Minibinder design against hydroxypyruvate isomerase YgbM

A tryptophan sits in a surface loop of the bacterial hydroxypyruvate isomerase YgbM, at the site addressed here by an 84-residue minibinder. All structures and changes in binding below come from computation, not experiment.

Target sequence: MLKAAPLIDLFFPNEPWEKRAALIAGCGYGFVETWQGKNPADLQKMSTNGVQLVSIVMNFASEADVAPVRAENLPAFLDRIDRMADNALSAGCKQGIVTTGQQVGGRGYQTQRAALAEAMAKAGERVKNREFTLNLEPLNTEVDHAGYFLSDPADAVAVCKETGCSNVKVLFDVYHMAIMRGNLTEFLRNNIRWIGHFHTAAVPGRHEPLNGETNYPFLLSEIEKLGYDGYIGLEYIPLLESRESLLQTKRYFGV

Starting binder: SERRERIIELAAAAFEEYLAEHPEEMENLPYDGAVRIPVSDSPLLELLEEESYSVEFEREGYVLFLISPRGDIEIFARRARPSS

Predicted starting complex, target first:
Amino acid sequence: MLKAAPLIDLFFPNEPWEKRAALIAGCGYGFVETWQGKNPADLQKMSTNGVQLVSIVMNFASEADVAPVRAENLPAFLDRIDRMADNALSAGCKQGIVTTGQQVGGRGYQTQRAALAEAMAKAGERVKNREFTLNLEPLNTEVDHAGYFLSDPADAVAVCKETGCSNVKVLFDVYHMAIMRGNLTEFLRNNIRWIGHFHTAAVPGRHEPLNGETNYPFLLSEIEKLGYDGYIGLEYIPLLESRESLLQTKRYFGV
Amino acid sequence: SERRERIIELAAAAFEEYLAEHPEEMENLPYDGAVRIPVSDSPLLELLEEESYSVEFEREGYVLFLISPRGDIEIFARRARPSS
């Protein structure tokens, strides 16, 4: 049975972290994830009351000064990875999401890709002995992230292969990838060993997975058959009250 | 808190402006839909710069959900249920 992890930032938005964790546990979920990463006390509050924090965000796509596609950022990027990994581990969280940053005007694709690959390789080595996994995220450039460097999941897998690090993998955000391409199941069949985490939301609108064109019951069944033993993140904007939304998604996913 | 109340006030102001400018769209909004409220030239951008934040509140018969993921601010409005 797949392990679902609601993004705690999006549910019960008027409650403090510890209460959100308890309410999410009350909906039958054992795991959460977060966009946060900078305050270990906050992360510890999320990993309580019957849920375990399983993923954070290491850097935001908008943060040009730590973007790994810029070779000059390498020291700052590695410092960010170290600090965020330490913060996550203090809450028992063993993985984090990495974004590439925006394409840099005036630089060629191969220059930026080489910088990204080196940054991911060095970041992987930095955190390998702490048993921490980095999940590189391709994002959609059609709706939400115009100008983002990495929108093709095949390129994300290729970068991860080049690192030679077993703890550098891909976040496959089904919402973003469904916007960018078809044939998702075949991609996953060929690449599942390189996928460290999933995100889910409906297309269009990024709302409850039930309310969109993506066939999640089929896709999740295929992911389970492939032997995926990680987490399925719920990263969507609720249209329903939080409890109702989480219970609906739990039934729909069969989790 | 005083900061939370200011955030709510600013988000409500953006919504009220949108409602006044788009009355037919808001009247025709189904109960299973939402409208994205634009945020531009708002003090919210400075208050929530580089902060992940969320709040949900009710105004004018709508439920407003403000979320500030990854340096952006999004405000969604959906209809409040009559008997809640």

Initially, binder P69 and I67 rest on that tryptophan, W35, while binder F65 lies against target L10, P13 and I237. Each candidate mutates the parent sequence, the best binder up to that point, and is compared with it.

The combination A34→E, V55→T, F65→Y and R81→Y is predicted to weaken binding severely, leaving no reliable docked structure. It adds a hydroxyl to F65 amid nonpolar target side chains and removes the R81 salt bridge to target E244, while A34 and V55 only graze the target. The damage cannot be assigned to one mutation.

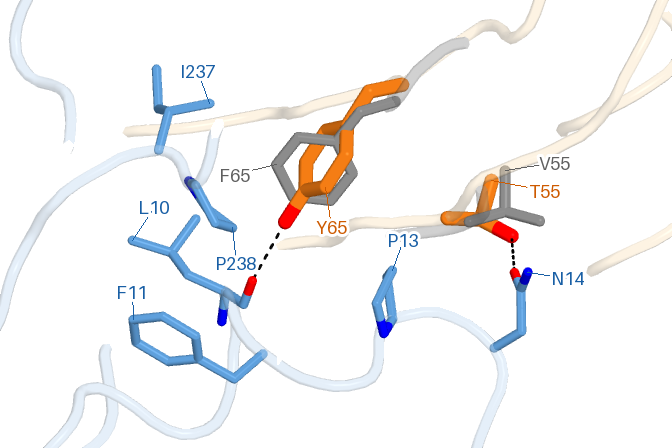
F65→Y and V55→T near target L10, P13, N14 and I237, with old side chains gray, new ones orange and target residues blue. These views use one predicted model apiece and draw its polar contacts as dashes; the description keeps to bonds found in a majority of the models.

F65→Q alone is predicted to impair binding greatly, again without a credible complex. Polar glutamine is probably a poor substitute for a phenyl ring against target L10, P13 and I237.

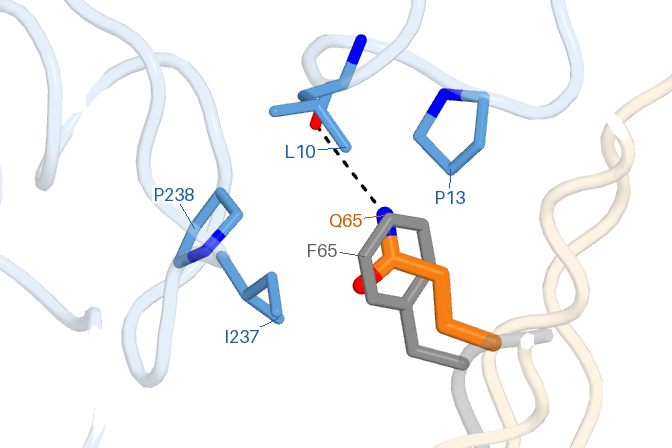
F65→Q with target L10, P13, I237 and P238.

With A34→V and R78→H, binding is predicted to weaken sharply, and the binder's placement becomes uncertain. A34 only brushes target L239, whereas R78 lies along it and hydrogen bonds to its backbone. Histidine may lack the reach, though valine could also contribute.

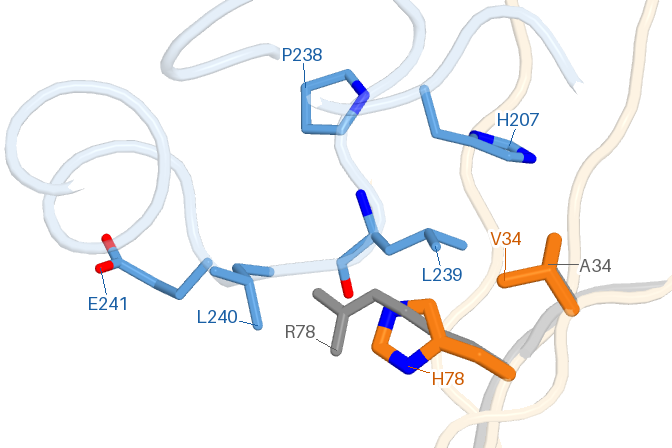
R78→H and A34→V, laid onto the parent's pose, near target H207, L239 and L240.

Together, A34→K, S54→A, F65→Y and R70→E are predicted to impair binding heavily, with no dependable model of the complex. Besides altering F65, they remove the hydroxyl through which S54 bonds to target R20 and the P13 backbone, and reverse a charge beside target F60. Any of these could matter.

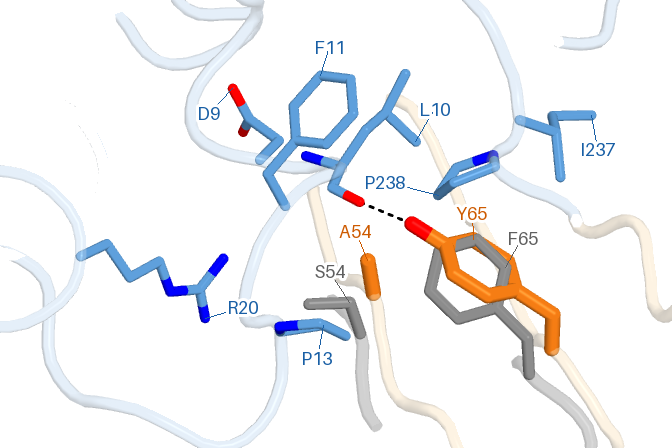
F65→Y and S54→A with target L10, P13, R20 and I237.

A candidate carrying S52→N, F65→L, R78→H and R81→L is predicted to weaken binding drastically and cannot be docked with confidence. Leucine keeps position 65 nonpolar, but the residues bonding to target Q36, L239 and E244 change too, so leucine is not tested fairly. The starting binder remains the parent sequence.

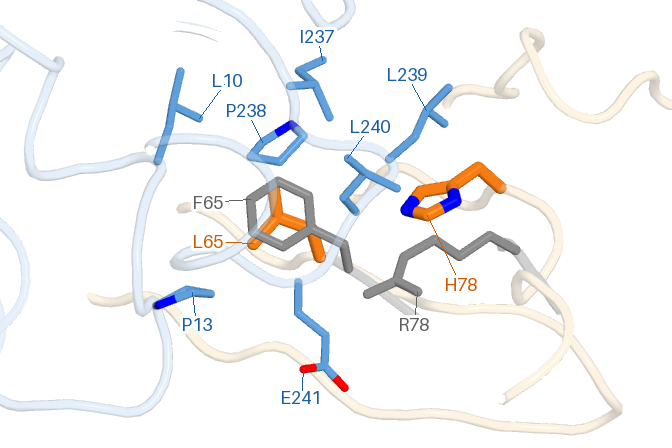
F65→L and R78→H with target L10, P13, I237 and L239.

S54→V with P69→R is predicted to improve binding. Valine trades serine's hydrogen bonds for packing against target D9 and P13. Arginine keeps proline's contact with target W35, despite the like charge of target R206 nearby, and binder R70 gains a salt bridge to target E63. Better packing may outweigh the lost bonds, though neither mutation is tested alone. Both enter the parent sequence.

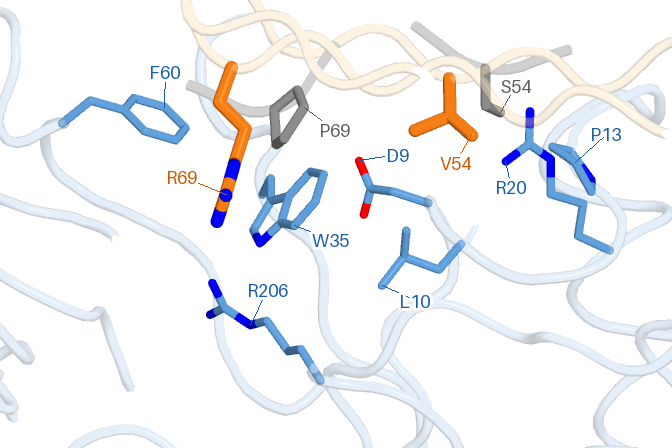
S54→V and P69→R with target D9, P13, W35 and R206.

Combining E51→G, E56→D, E74→L and R78→L is predicted to weaken binding greatly, and no trustworthy complex emerges. In the parent, E51 touches target K38, the E56 backbone bonds to target N14, and R78 bonds to the target's L239 backbone, which a leucine side chain cannot do. Removing E74's charge near target D144 evidently does not compensate.

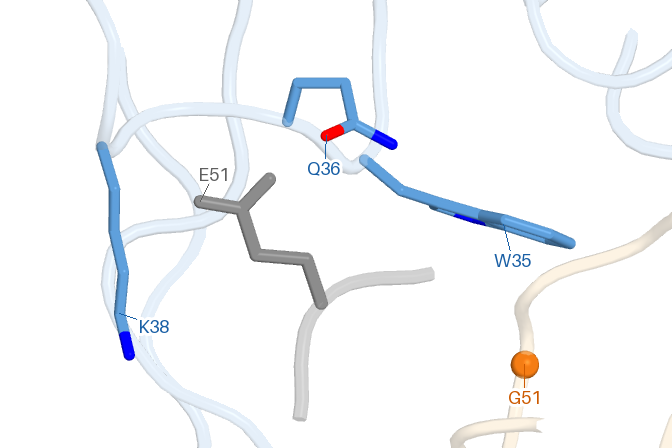
E51→G, laid onto the parent's pose, beside target W35, Q36 and K38.

On its own, S52→V is predicted to strengthen binding. Serine here touches target W35 and bonds through its backbone to target Q36. Valine keeps both interactions and adds packing on Q36 and F60 of the target. A branched nonpolar residue suits a strand and probably covers these aromatic rings better. V52 is carried forward.

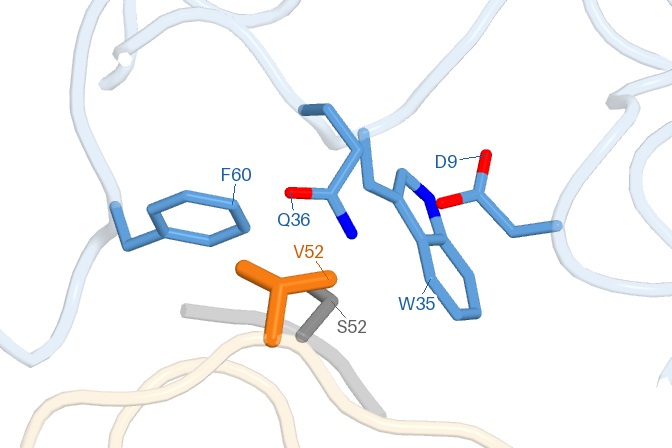
S52→V with target D9, W35, Q36 and F60.

The set D32→N, G33→E, R70→N and F76→Y is predicted to improve binding. N70 gives up the salt bridge to target E63, but still packs on target F60 and E63, bonds to target S62 and removes a positive charge near target K38. N32 gains a backbone hydrogen bond to target N211, E33 remains peripheral, and Y76 meets target I237 as phenylalanine did. Binder E51 also gains bonds to the target backbone at G37 and K38, while V52 loses its bond to Q36. The credit cannot be divided, and all four mutations join the parent sequence.

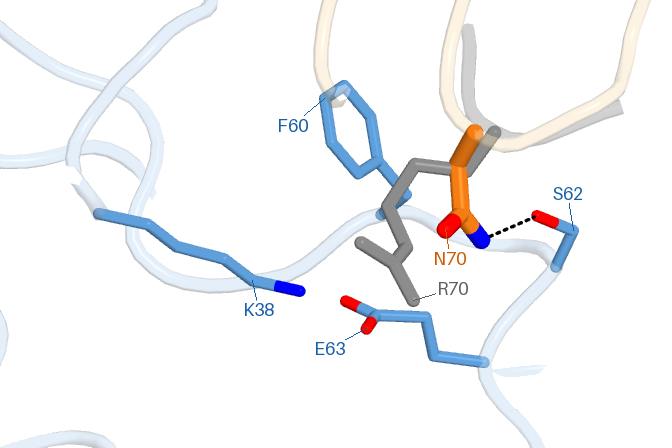
R70→N with target K38, F60, S62 and E63.

V54→I is predicted to leave binding essentially unchanged. Isoleucine keeps the contact with target D9 and exchanges target P13 for L10. The extra carbon seems to shift the packing without improving it, so valine stays.

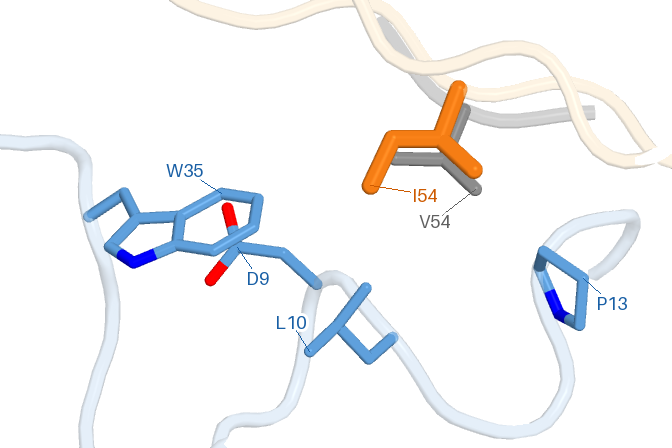
V54→I with target D9, L10, P13 and W35.

Restoring two starting residues, V52→S and R69→P, is predicted to impair binding. Serine bonds to target Q36 but loses valine's packing on target D9, W35 and Q36, while proline still touches target W35 and F60. The bonds from binder N32 to target N211 and from binder E51 to target G37 also disappear. This fits the earlier preference for V52, although proline may share the cost.

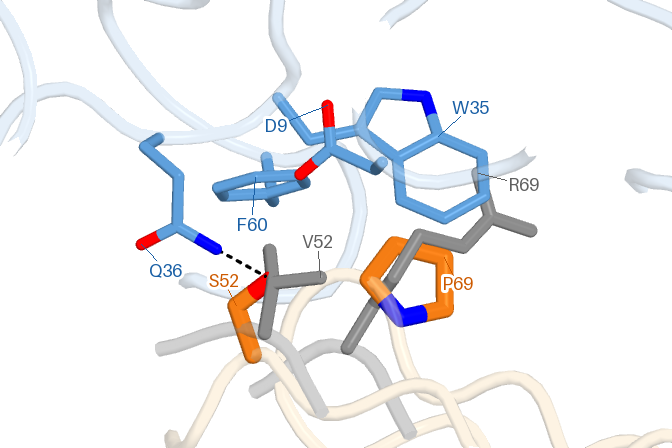
V52→S and R69→P with target D9, W35, Q36 and F60.

For E51→H with V52→R, the prediction is that binding weakens greatly. R52 forms a salt bridge to target E63 and bonds to the target's W35 backbone, but approaches the binder's own positively charged R80. H51 makes no lasting contact, forfeiting glutamate's hold on the target loop from Q36 to K38. The new bonds apparently cannot repay these costs.

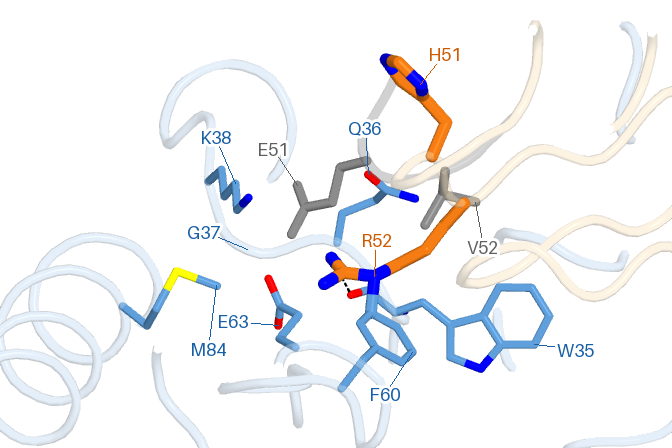
V52→R and E51→H with target W35, G37, K38, F60 and E63.

R4→L, A34→Y, F65→V and N70→T are together predicted to weaken binding. Y34 gains packing on target H207, I237 and L239, and T70 reproduces asparagine's contacts. However, L4 loses the hydrogen bond to target N14, and V65 no longer holds the patch that phenylalanine covered. These losses plausibly outweigh tyrosine's gains.

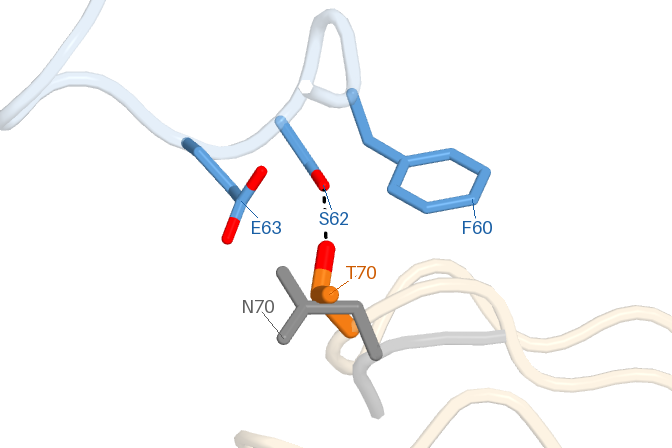
N70→T with target F60, S62 and E63.

The pair N32→S and R81→F is predicted to impair binding. S32 lacks the backbone bond to target N211, and F81 only skims target L240, against which arginine rests in the parent. Binder E51 also loses its bonds to the target backbone, suggesting a shift across the interface.

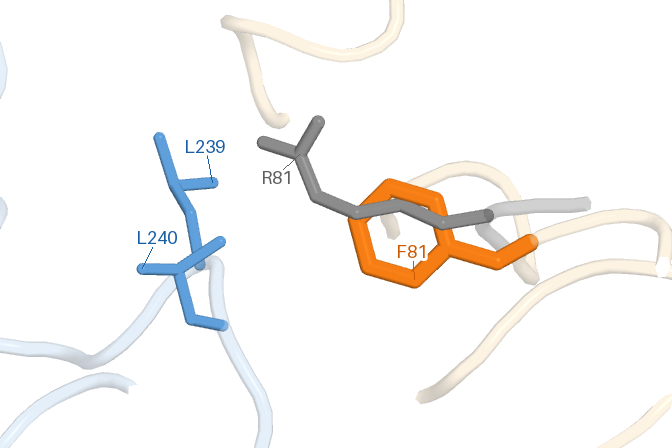
R81→F with target L239 and L240.

E56→H with R69→W is predicted to weaken binding substantially. H56 adds a hydrogen bond to target N14, and W69 keeps the packing on target W35 and F60 without a charge near target R206. These local contacts do not explain the result, although binder N32 loses its bond to target N211 and binder E51 its bond to target G37.

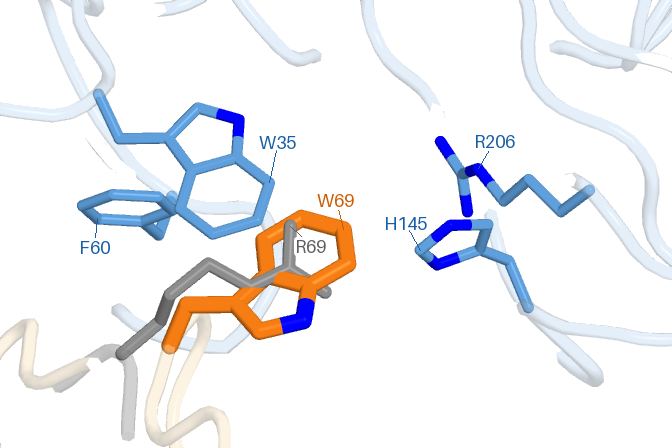
R69→W with target W35, F60, H145 and R206.

The best design therefore carries D32→N, G33→E, S52→V, S54→V, P69→R, R70→N and F76→Y. It is predicted to strengthen binding greatly relative to the start, with a confidently modelled interface.

Final binder: SERRERIIELAAAAFEEYLAEHPEEMENLPYNEAVRIPVSDSPLLELLEEEVYVVEFEREGYVLFLISRNGDIEIYARRARPSS

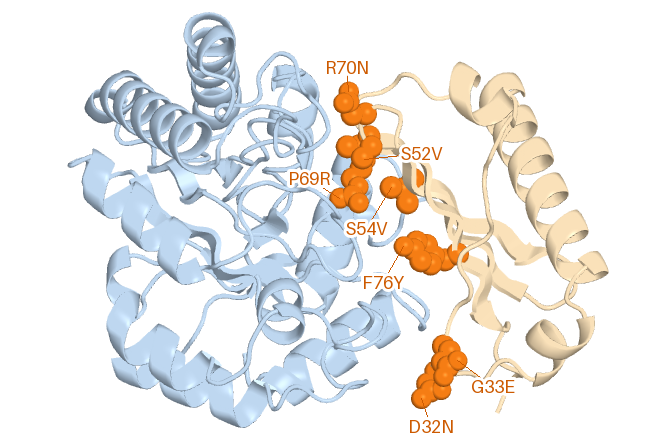
The final complex, with the target pale blue, the binder pale orange and side chains that differ from the start as orange spheres.

The predictions favor a nonpolar strand face on this target: phenylalanine at binder position 65 against target L10, P13 and I237, valine at 52 and isoleucine at 67 against target W35, and valine or isoleucine at 54 beside target D9. Around it, with support only from combined mutations, they favor binder E51 bonding to the target's G37 and K38 backbone, R78 reaching the target's L239 backbone, N32 near target N211 and a small neutral polar residue at 70 beside target S62.

They argue most clearly against glutamine at 65, and every candidate replacing F65 or R78 fares worse. They also disfavor serine at 52, and changes that gain a local bond or aromatic contact while loosening E51's hold on the target loop.